Shaping a nanobody against an MpsC domain protein

How does a binder cover an oily patch surrounded by charges? The target, a Na+-translocating membrane potential-generating system MpsC domain-containing protein, offers a mostly helical site where leucine, methionine and alanine lie among glutamates and arginines. Burying the nonpolar groups is generally favorable, but taking water from their charged neighbors has a cost.

All structures and binding changes described here come from computation, with nothing measured.

Target sequence: MTKGQVEAQISEAISKFEFEHMGRGPERIRTIIFQDMIVIRIKGFLSVSEKSLSQTKEGVELVKRMRTALFENARDLLEETIKSVIDVDIISTYSDVSTRTGEKIIAIVADRDIEKTII

Starting nanobody: EVKLVESGGGLVQPGGSLRLSCAASGSLSSFVLIGWYRQTPGKQRDLVADISLRLTTHYGDSVKGRFTISRDNTKNTVYLQMNSLKPEDTAVYYCYGFTQRENLYWGQGTQVTVSS

The predicted pose of the binder on its target:
């Protein structure tokens, strides 16, 4: 498979994961593999309620707390989903959401250069 | 429909203690995050404490070291133990819960008054 085909498969797997476990699909997912890293950007992530909460500093704090808890609860399953597409071990995973744009970013560091495992 | 009901509020002297309870009508395990928010008249609301399904806790800076949050899934209840209470802790305390399906639920609030 090409790098672009692997990136597309990861995006599709994440979209399915989000729909099955979060109850809604994202508007758009973009995945980029670079060396030992996978970066996933998810647009349309925040709900209408969360966007409304984000109008105040206290509401932003709450949204970030809620999103951290969701990620914490889903981390292992997310990593298993990634490993179903690529044969690597995961060293670390990072996530944050922008309350300004409603976009989520996930960064994953693998145990080796992913691009070199793709032929 | 899921409901959150607070109890345990009241009047207490400075330095005293109270324990708030938040009872869920459904399973507490459906909440990935549950905790307490407070509203002081004429002030901004602030996040008091919350606890995740994985038992990770977070406390607001003004209550850290004085308050302890816990959850008992068998009783479908979250507790907030409030020690060393100060007049600044006077507020309406709201329980909130956030589900895996991204639904946010609020209780009706319970009044805590710290005054001599």
């Amino acid at each position: 498979m090409t790098k672009g085909q692997v990136e597309a498969q990861i995006s599709e797997a994440i979209s399915k994961f989000e729909f099955e476990h979060m109850g809604r699909g994202p508007e758009r997912i973009r995945t980029i593999i670079f060396q030992d890293m996978i970066v996933i950007r998810i647009k349309g992530f925040l709900s209408v309620s969360e966007k409304s909460l984000s109008q105040t500093k206290e509401g932003v704090e709450l949204v970030k707390r809620m999103r951290t808890a969701l990620f914490e609860n889903a981390r292992d399953l997310l990593e298993e989903t990634i490993k179903s597409v690529i044969d690597v071990d995961i060293i670390s995973t990072y996530s944050d959401v922008s309350t300004r744009t409603g976009e989520k970013i996930i960064a994953i560091v693998a145990d080796r250069d992913i691009e070199k495992t793709i032929i | 429909e899921v409901k959150l009901v607070e109890s345990g509020g009241g009047l207490v002297q400075p330095g005293g203690s109270l324990r708030l309870s938040c009872a869920a009508s459904g399973s507490l395990s459906s909440f990935v995050l549950i905790g307490w928010y407070r509203q002081t008249p004429g002030k901004q609301r602030d996040l008091v404490a919350d606890i995740s399904l994985r038992l990770t806790t977070h406390y607001g800076d003004s209550v850290k070291g004085r308050f302890t949050i816990s959850r008992d899934n068998t009783k479908n209840t979250v507790y907030l133990q409030m020690n060393s209470l100060k007049p600044e802790d006077t507020a309406v305390y709201y329980c909130y819960g956030f589900t895996q399906r991204e639904n946010l639920y609020w209780g009706q609030g319970t009044q805590v008054t710290v005054s001599s």

Residues are numbered sequentially along each chain, not by an antibody scheme. Every substitution is in the binder, whose binding loops are CDR1, CDR2 and CDR3. Each trial starts from the best design so far and is compared with it.

Trial 1. What does Y96H/F98I in CDR3 do? Prediction: It ranks far worse. Binder Y96 originally rests on target L62, and F98 on target M66 and L70. The variant has no reliably modelled pose, so lost aromatic packing is only a plausible cause, and neither substitution can be singled out.

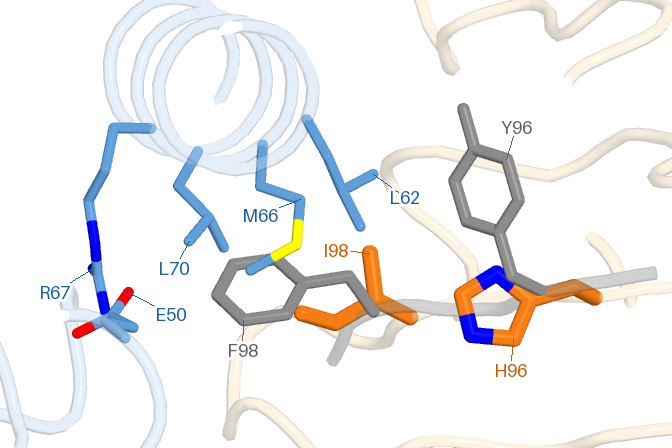
Y96H/F98I near target L62, M66 and L70, with old side chains in gray, new ones in orange and target residues in blue. Only one of the repeated predictions is pictured each time, with dashes for its possible hydrogen bonds; the discussion ignores those that don't recur across predictions.

Trial 2. How does Q100L in CDR3 fare? Prediction: It is expected to enhance affinity and is carried forward. The glutamine's hydrogen bond to target N73 gives way to light leucine contacts with target H21, L70 and N73. Leucine may be cheaper to remove from water, though such faint contacts explain little.

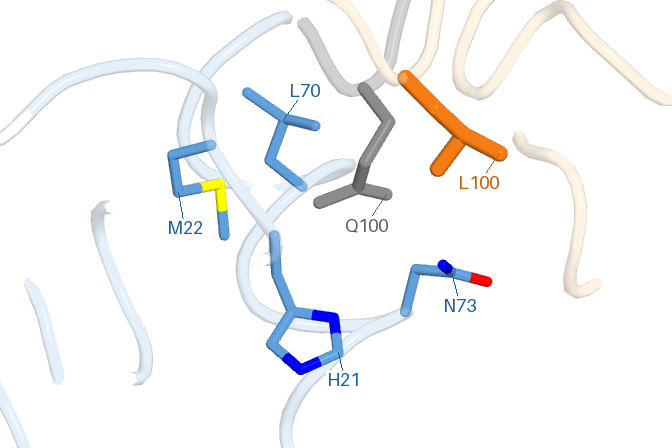
Q100L beside target H21, M22, L70 and N73.

Trial 3. What if CDR3 exchanges a ring and a branched chain through F98L/L104F? Prediction: The result is far inferior by the score. Both original residues lie against target M66, and F98 also meets target L70. No dependable pose emerges afterward, which suggests that the placement of these hydrophobic groups matters even when composition is unchanged.

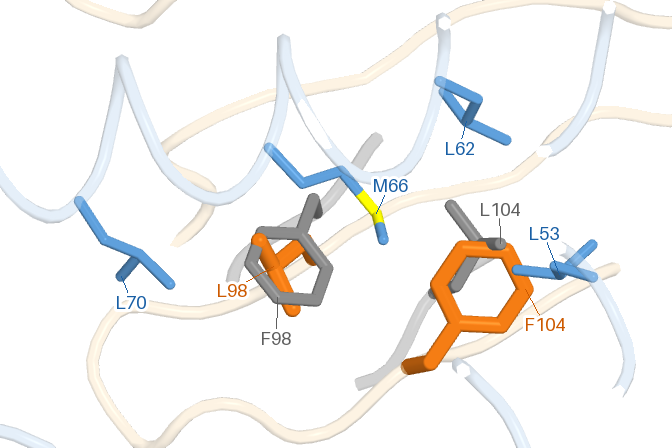
F98L/L104F with target L53, L62, M66 and L70.

Trial 4. Does R54K in CDR2 make a difference? Prediction: It ranks about the same, and arginine stays. Lysine still lies against target E72 and N73 but lacks the hydrogen bond to the N73 backbone, while binder Q44 gains contact with target E58. That hydrogen bond appears to contribute little.

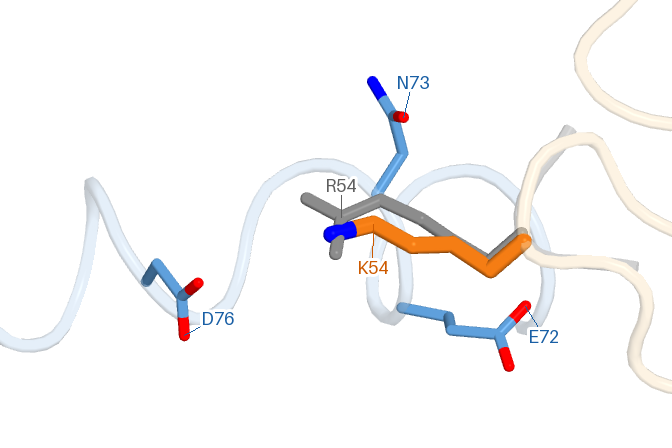
R54K near target E72, N73 and D76.

Trial 5. What comes of S52T/E102A, in CDR2 and CDR3? Prediction: This is a better predicted binder, and both substitutions are kept. Position 52 trades a hydrogen bond to target E72 for packing against target A69. Binder E102 forms salt bridges with target R24 and R67 but sits near the like charge of target E50, whereas alanine only grazes target M22, G23, R67 and L70. Among other shifts, binder F98 reaches target R67, and binder R101 bonds to the backbone of target E20. Relief of repulsion may outweigh the lost salt bridges, but neither substitution is tested alone.

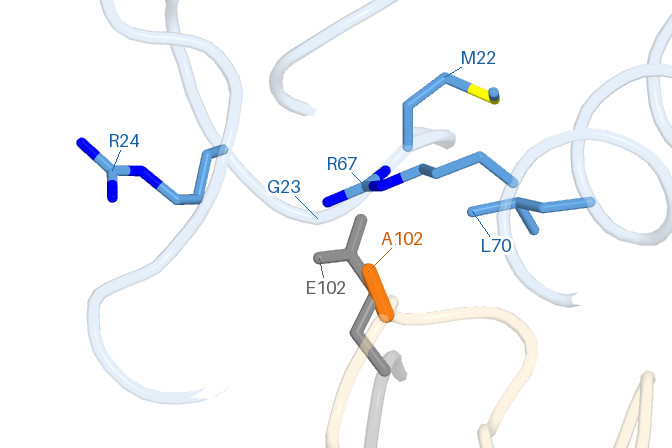
E102A among target M22, G23, R24, R67 and L70.

Trial 6. Where does V32S/T52H, in CDR1 and CDR2, lead? Prediction: It ranks far worse. Beforehand, both binder residues touch target A69, and V32 also covers target L70. The variant cannot be placed with confidence. A polar serine or a bulky histidine could each be a poor match for this nonpolar spot.

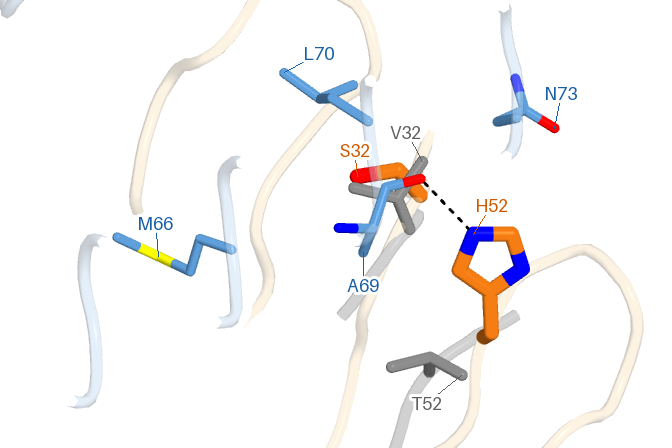
V32S/T52H with target M66, A69, L70 and N73.

Trial 7. What is the effect of L33Y in CDR1? Prediction: It is expected to reduce affinity greatly. Leucine sits against target R65 and M66. Tyrosine keeps both, adds target L62 and A69, and hydrogen-bonds to R65. These richer contacts do not explain the loss, although the site may favor a compact nonpolar side chain.

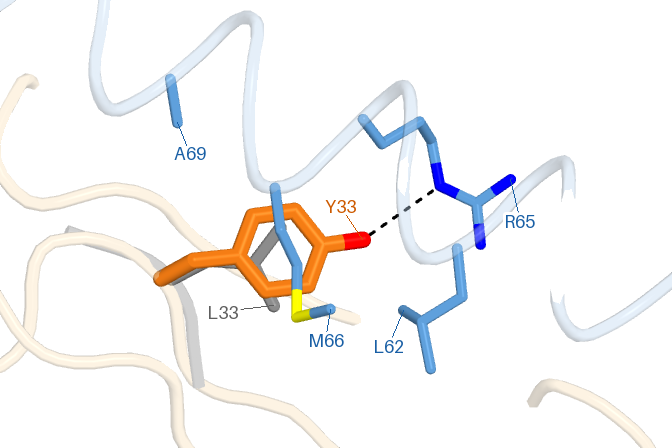
L33Y beside target L62, R65, M66 and A69.

Trial 8. How does R54K/T57I in CDR2 compare? Prediction: The ranking is essentially unchanged, and neither substitution is kept. Arginine and lysine both just brush target E72, and position 57 makes no lasting target contact with either side chain, consistent with a peripheral role.

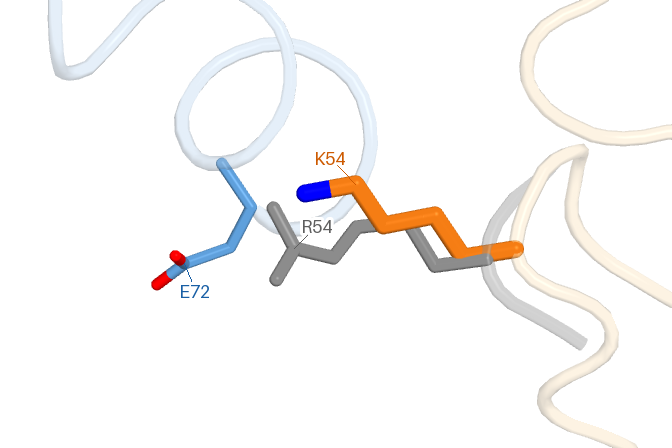
R54K next to target E72.

Trial 9. And R54K alone, on this same design? Prediction: It is about level by the score, so arginine remains. A glancing contact with target E72 becomes a hydrogen bond to its backbone. An exposed hydrogen bond may gain little because it replaces one with water.

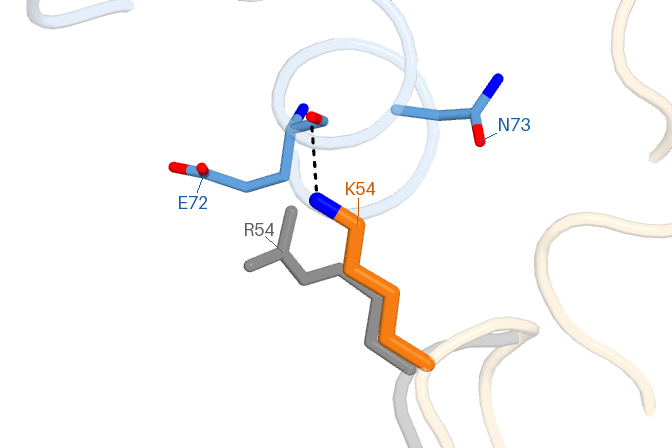
R54K with target E72 and N73.

Trial 10. What happens with F98M/L100F in CDR3? Prediction: The pair makes a poorer predicted binder. Binder F98 spans target M66, R67 and L70, whereas methionine meets target E50 and M66. Position 100 stays against target N73, and binder T52 loses target A69. The missing ring at 98 is a likely contributor, though it is not isolated here.

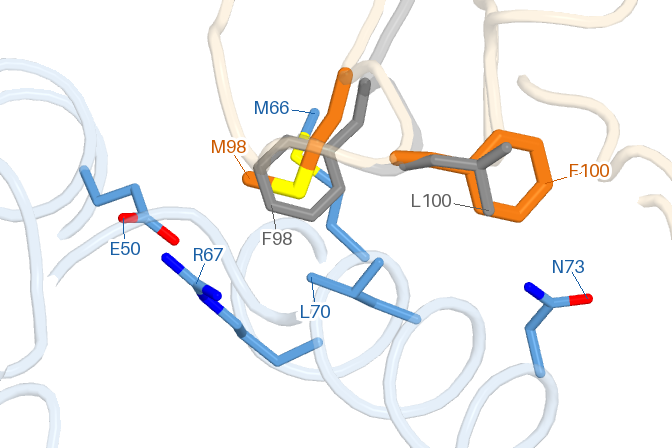
F98M/L100F near target E50, M66, R67, L70 and N73.

Trial 11. How does the design respond to V32L/L53S, in CDR1 and CDR2? Prediction: It ranks worse. Leucine at 32 keeps target A69 and L70 and adds target N73, while serine at 53 gives up a faint touch on N73. Binder T52 loses target A69, and binder R101 loses its bond to the backbone of target E20, so the pair may unsettle other parts of the interface.

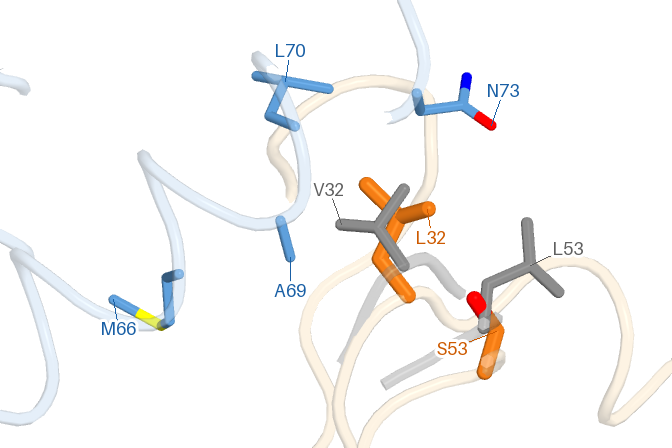
V32L/L53S beside target M66, A69, L70 and N73.

Trial 12. What does a negative charge do in CDR1, through L33E? Prediction: A large reduction in affinity is expected. Leucine lies along target R65 and M66, and although glutamate could in principle pair with that arginine, no trustworthy pose results. Together with L33Y, this suggests that the position needs modest, nonpolar packing.

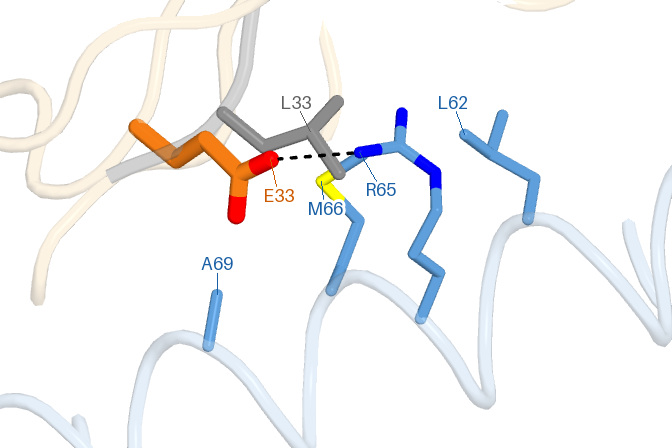
L33E with target L62, R65, M66 and A69.

Trial 13. What follows from H58N/L100Q, in CDR2 and CDR3? Prediction: The variant is inferior by the score. Asparagine at 58 still touches target R65 but loses histidine's hydrogen bond to it. At 100, packing against target N73 becomes slight contact with target H21, L70 and N73, and several framework contacts rearrange. The result agrees with trial 2, though H58N may share the cost.

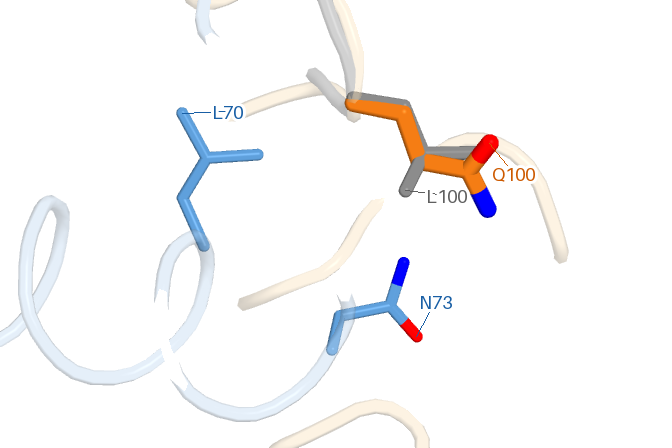
L100Q near target L70 and N73.

Trial 14. How does R54G/A102R, in CDR2 and CDR3, turn out? Prediction: It is a much poorer predicted binder. Glycine gives up a marginal contact with target E72. Unlike the lightly touching alanine, arginine at 102 forms a salt bridge with target E50 and bonds to the backbone of target F45. It also approaches the positive target R67, which binder F98 no longer reaches. Either charge at 102 may thus meet repulsion, though glycine could also loosen CDR2.

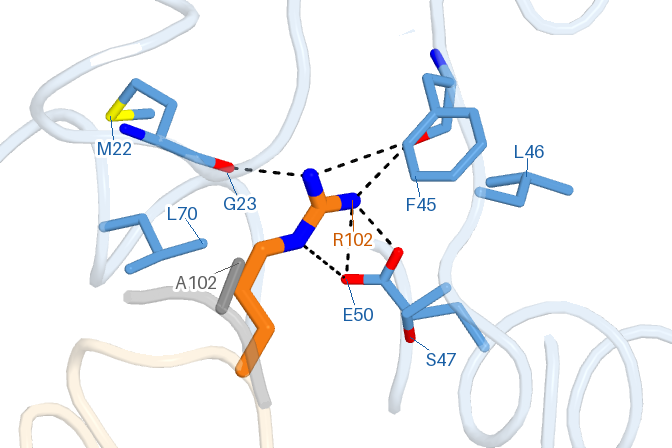
A102R among target M22, G23, F45, E50 and L70.

Trial 15. What does F98I in CDR3 do by itself? Prediction: It ranks far worse. Of the ring's target partners M66, R67 and L70, isoleucine retains only M66. Binder L104 and W106 also lose target S49 and L53, respectively. Hydrophobicity without the ring's breadth seems insufficient, which fits the earlier leucine and methionine variants.

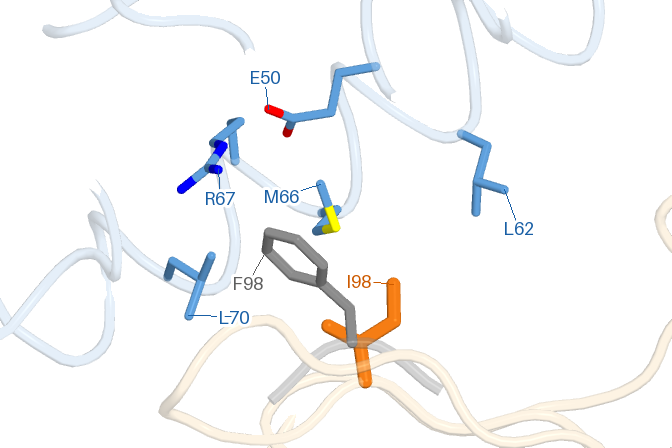
F98I with target E50, L62, M66, R67 and L70.

Trial 16. What about I34V/F98W, in CDR1 and CDR3? Prediction: It is superior by the score, and both substitutions are kept. Position 34 has no stable target contact before or after. Tryptophan keeps target M66, leaves R67 and L70 for target L53 and L62, and hydrogen-bonds to the L62 backbone. The pose shifts: binder Y37 gains target E61 and L62, while binder L47 loses target E58 and L62, and binder L33 trades target M66 for A69. The larger ring and its NH offer a plausible explanation, but an indirect effect of I34V cannot be excluded.

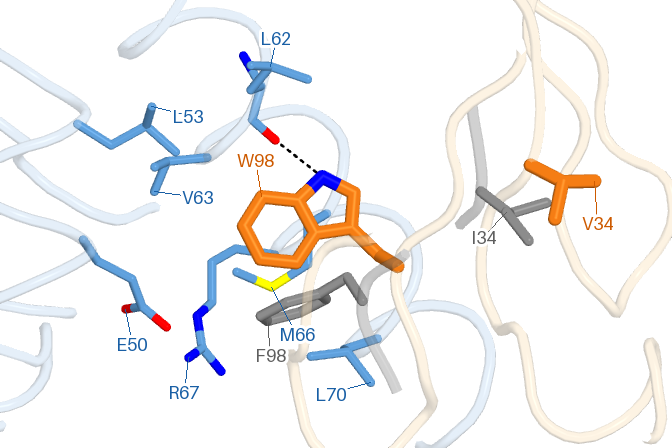
I34V/F98W with target L53, L62, M66, R67 and L70.

The best design overall carries I34V/S52T/F98W/Q100L/E102A. It ranks far better than the start, and its interface is modelled with confidence.

Final sequence: EVKLVESGGGLVQPGGSLRLSCAASGSLSSFVLVGWYRQTPGKQRDLVADITLRLTTHYGDSVKGRFTISRDNTKNTVYLQMNSLKPEDTAVYYCYGWTLRANLYWGQGTQVTVSS

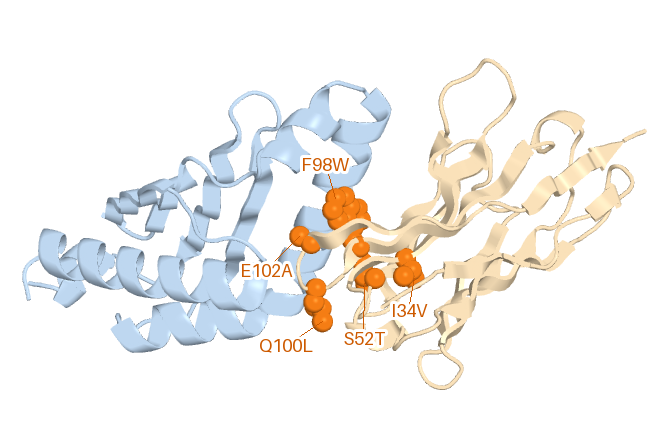
The whole final complex, with the target in pale blue, the binder in pale orange and side chains that differ from the start as orange spheres.

What does this target want from a binder? The predictions favor a broad aromatic side chain at binder position 98 against target M66, with tryptophan also reaching target L53 and L62. Binder Y37, Y96 and W106 help cover L62, and the compact nonpolar V32 and L33 lie along the helix around target A69. Polar partners line the edge: binder D50 and R45 form salt bridges with target R65 and E58, respectively, while binder T52 and T56 hydrogen-bond to target E72. Of these polar partners, only position 52 is varied here.

The predictions also favor leucine over glutamine at binder position 100 and, on the evidence of paired substitutions, a small neutral residue at 102. Arginine and lysine serve about equally at 54. They disfavor aliphatic replacements at 98, tyrosine or glutamate at 33, and probably either charge at 102, where target E50 and R67 present opposite charges close by.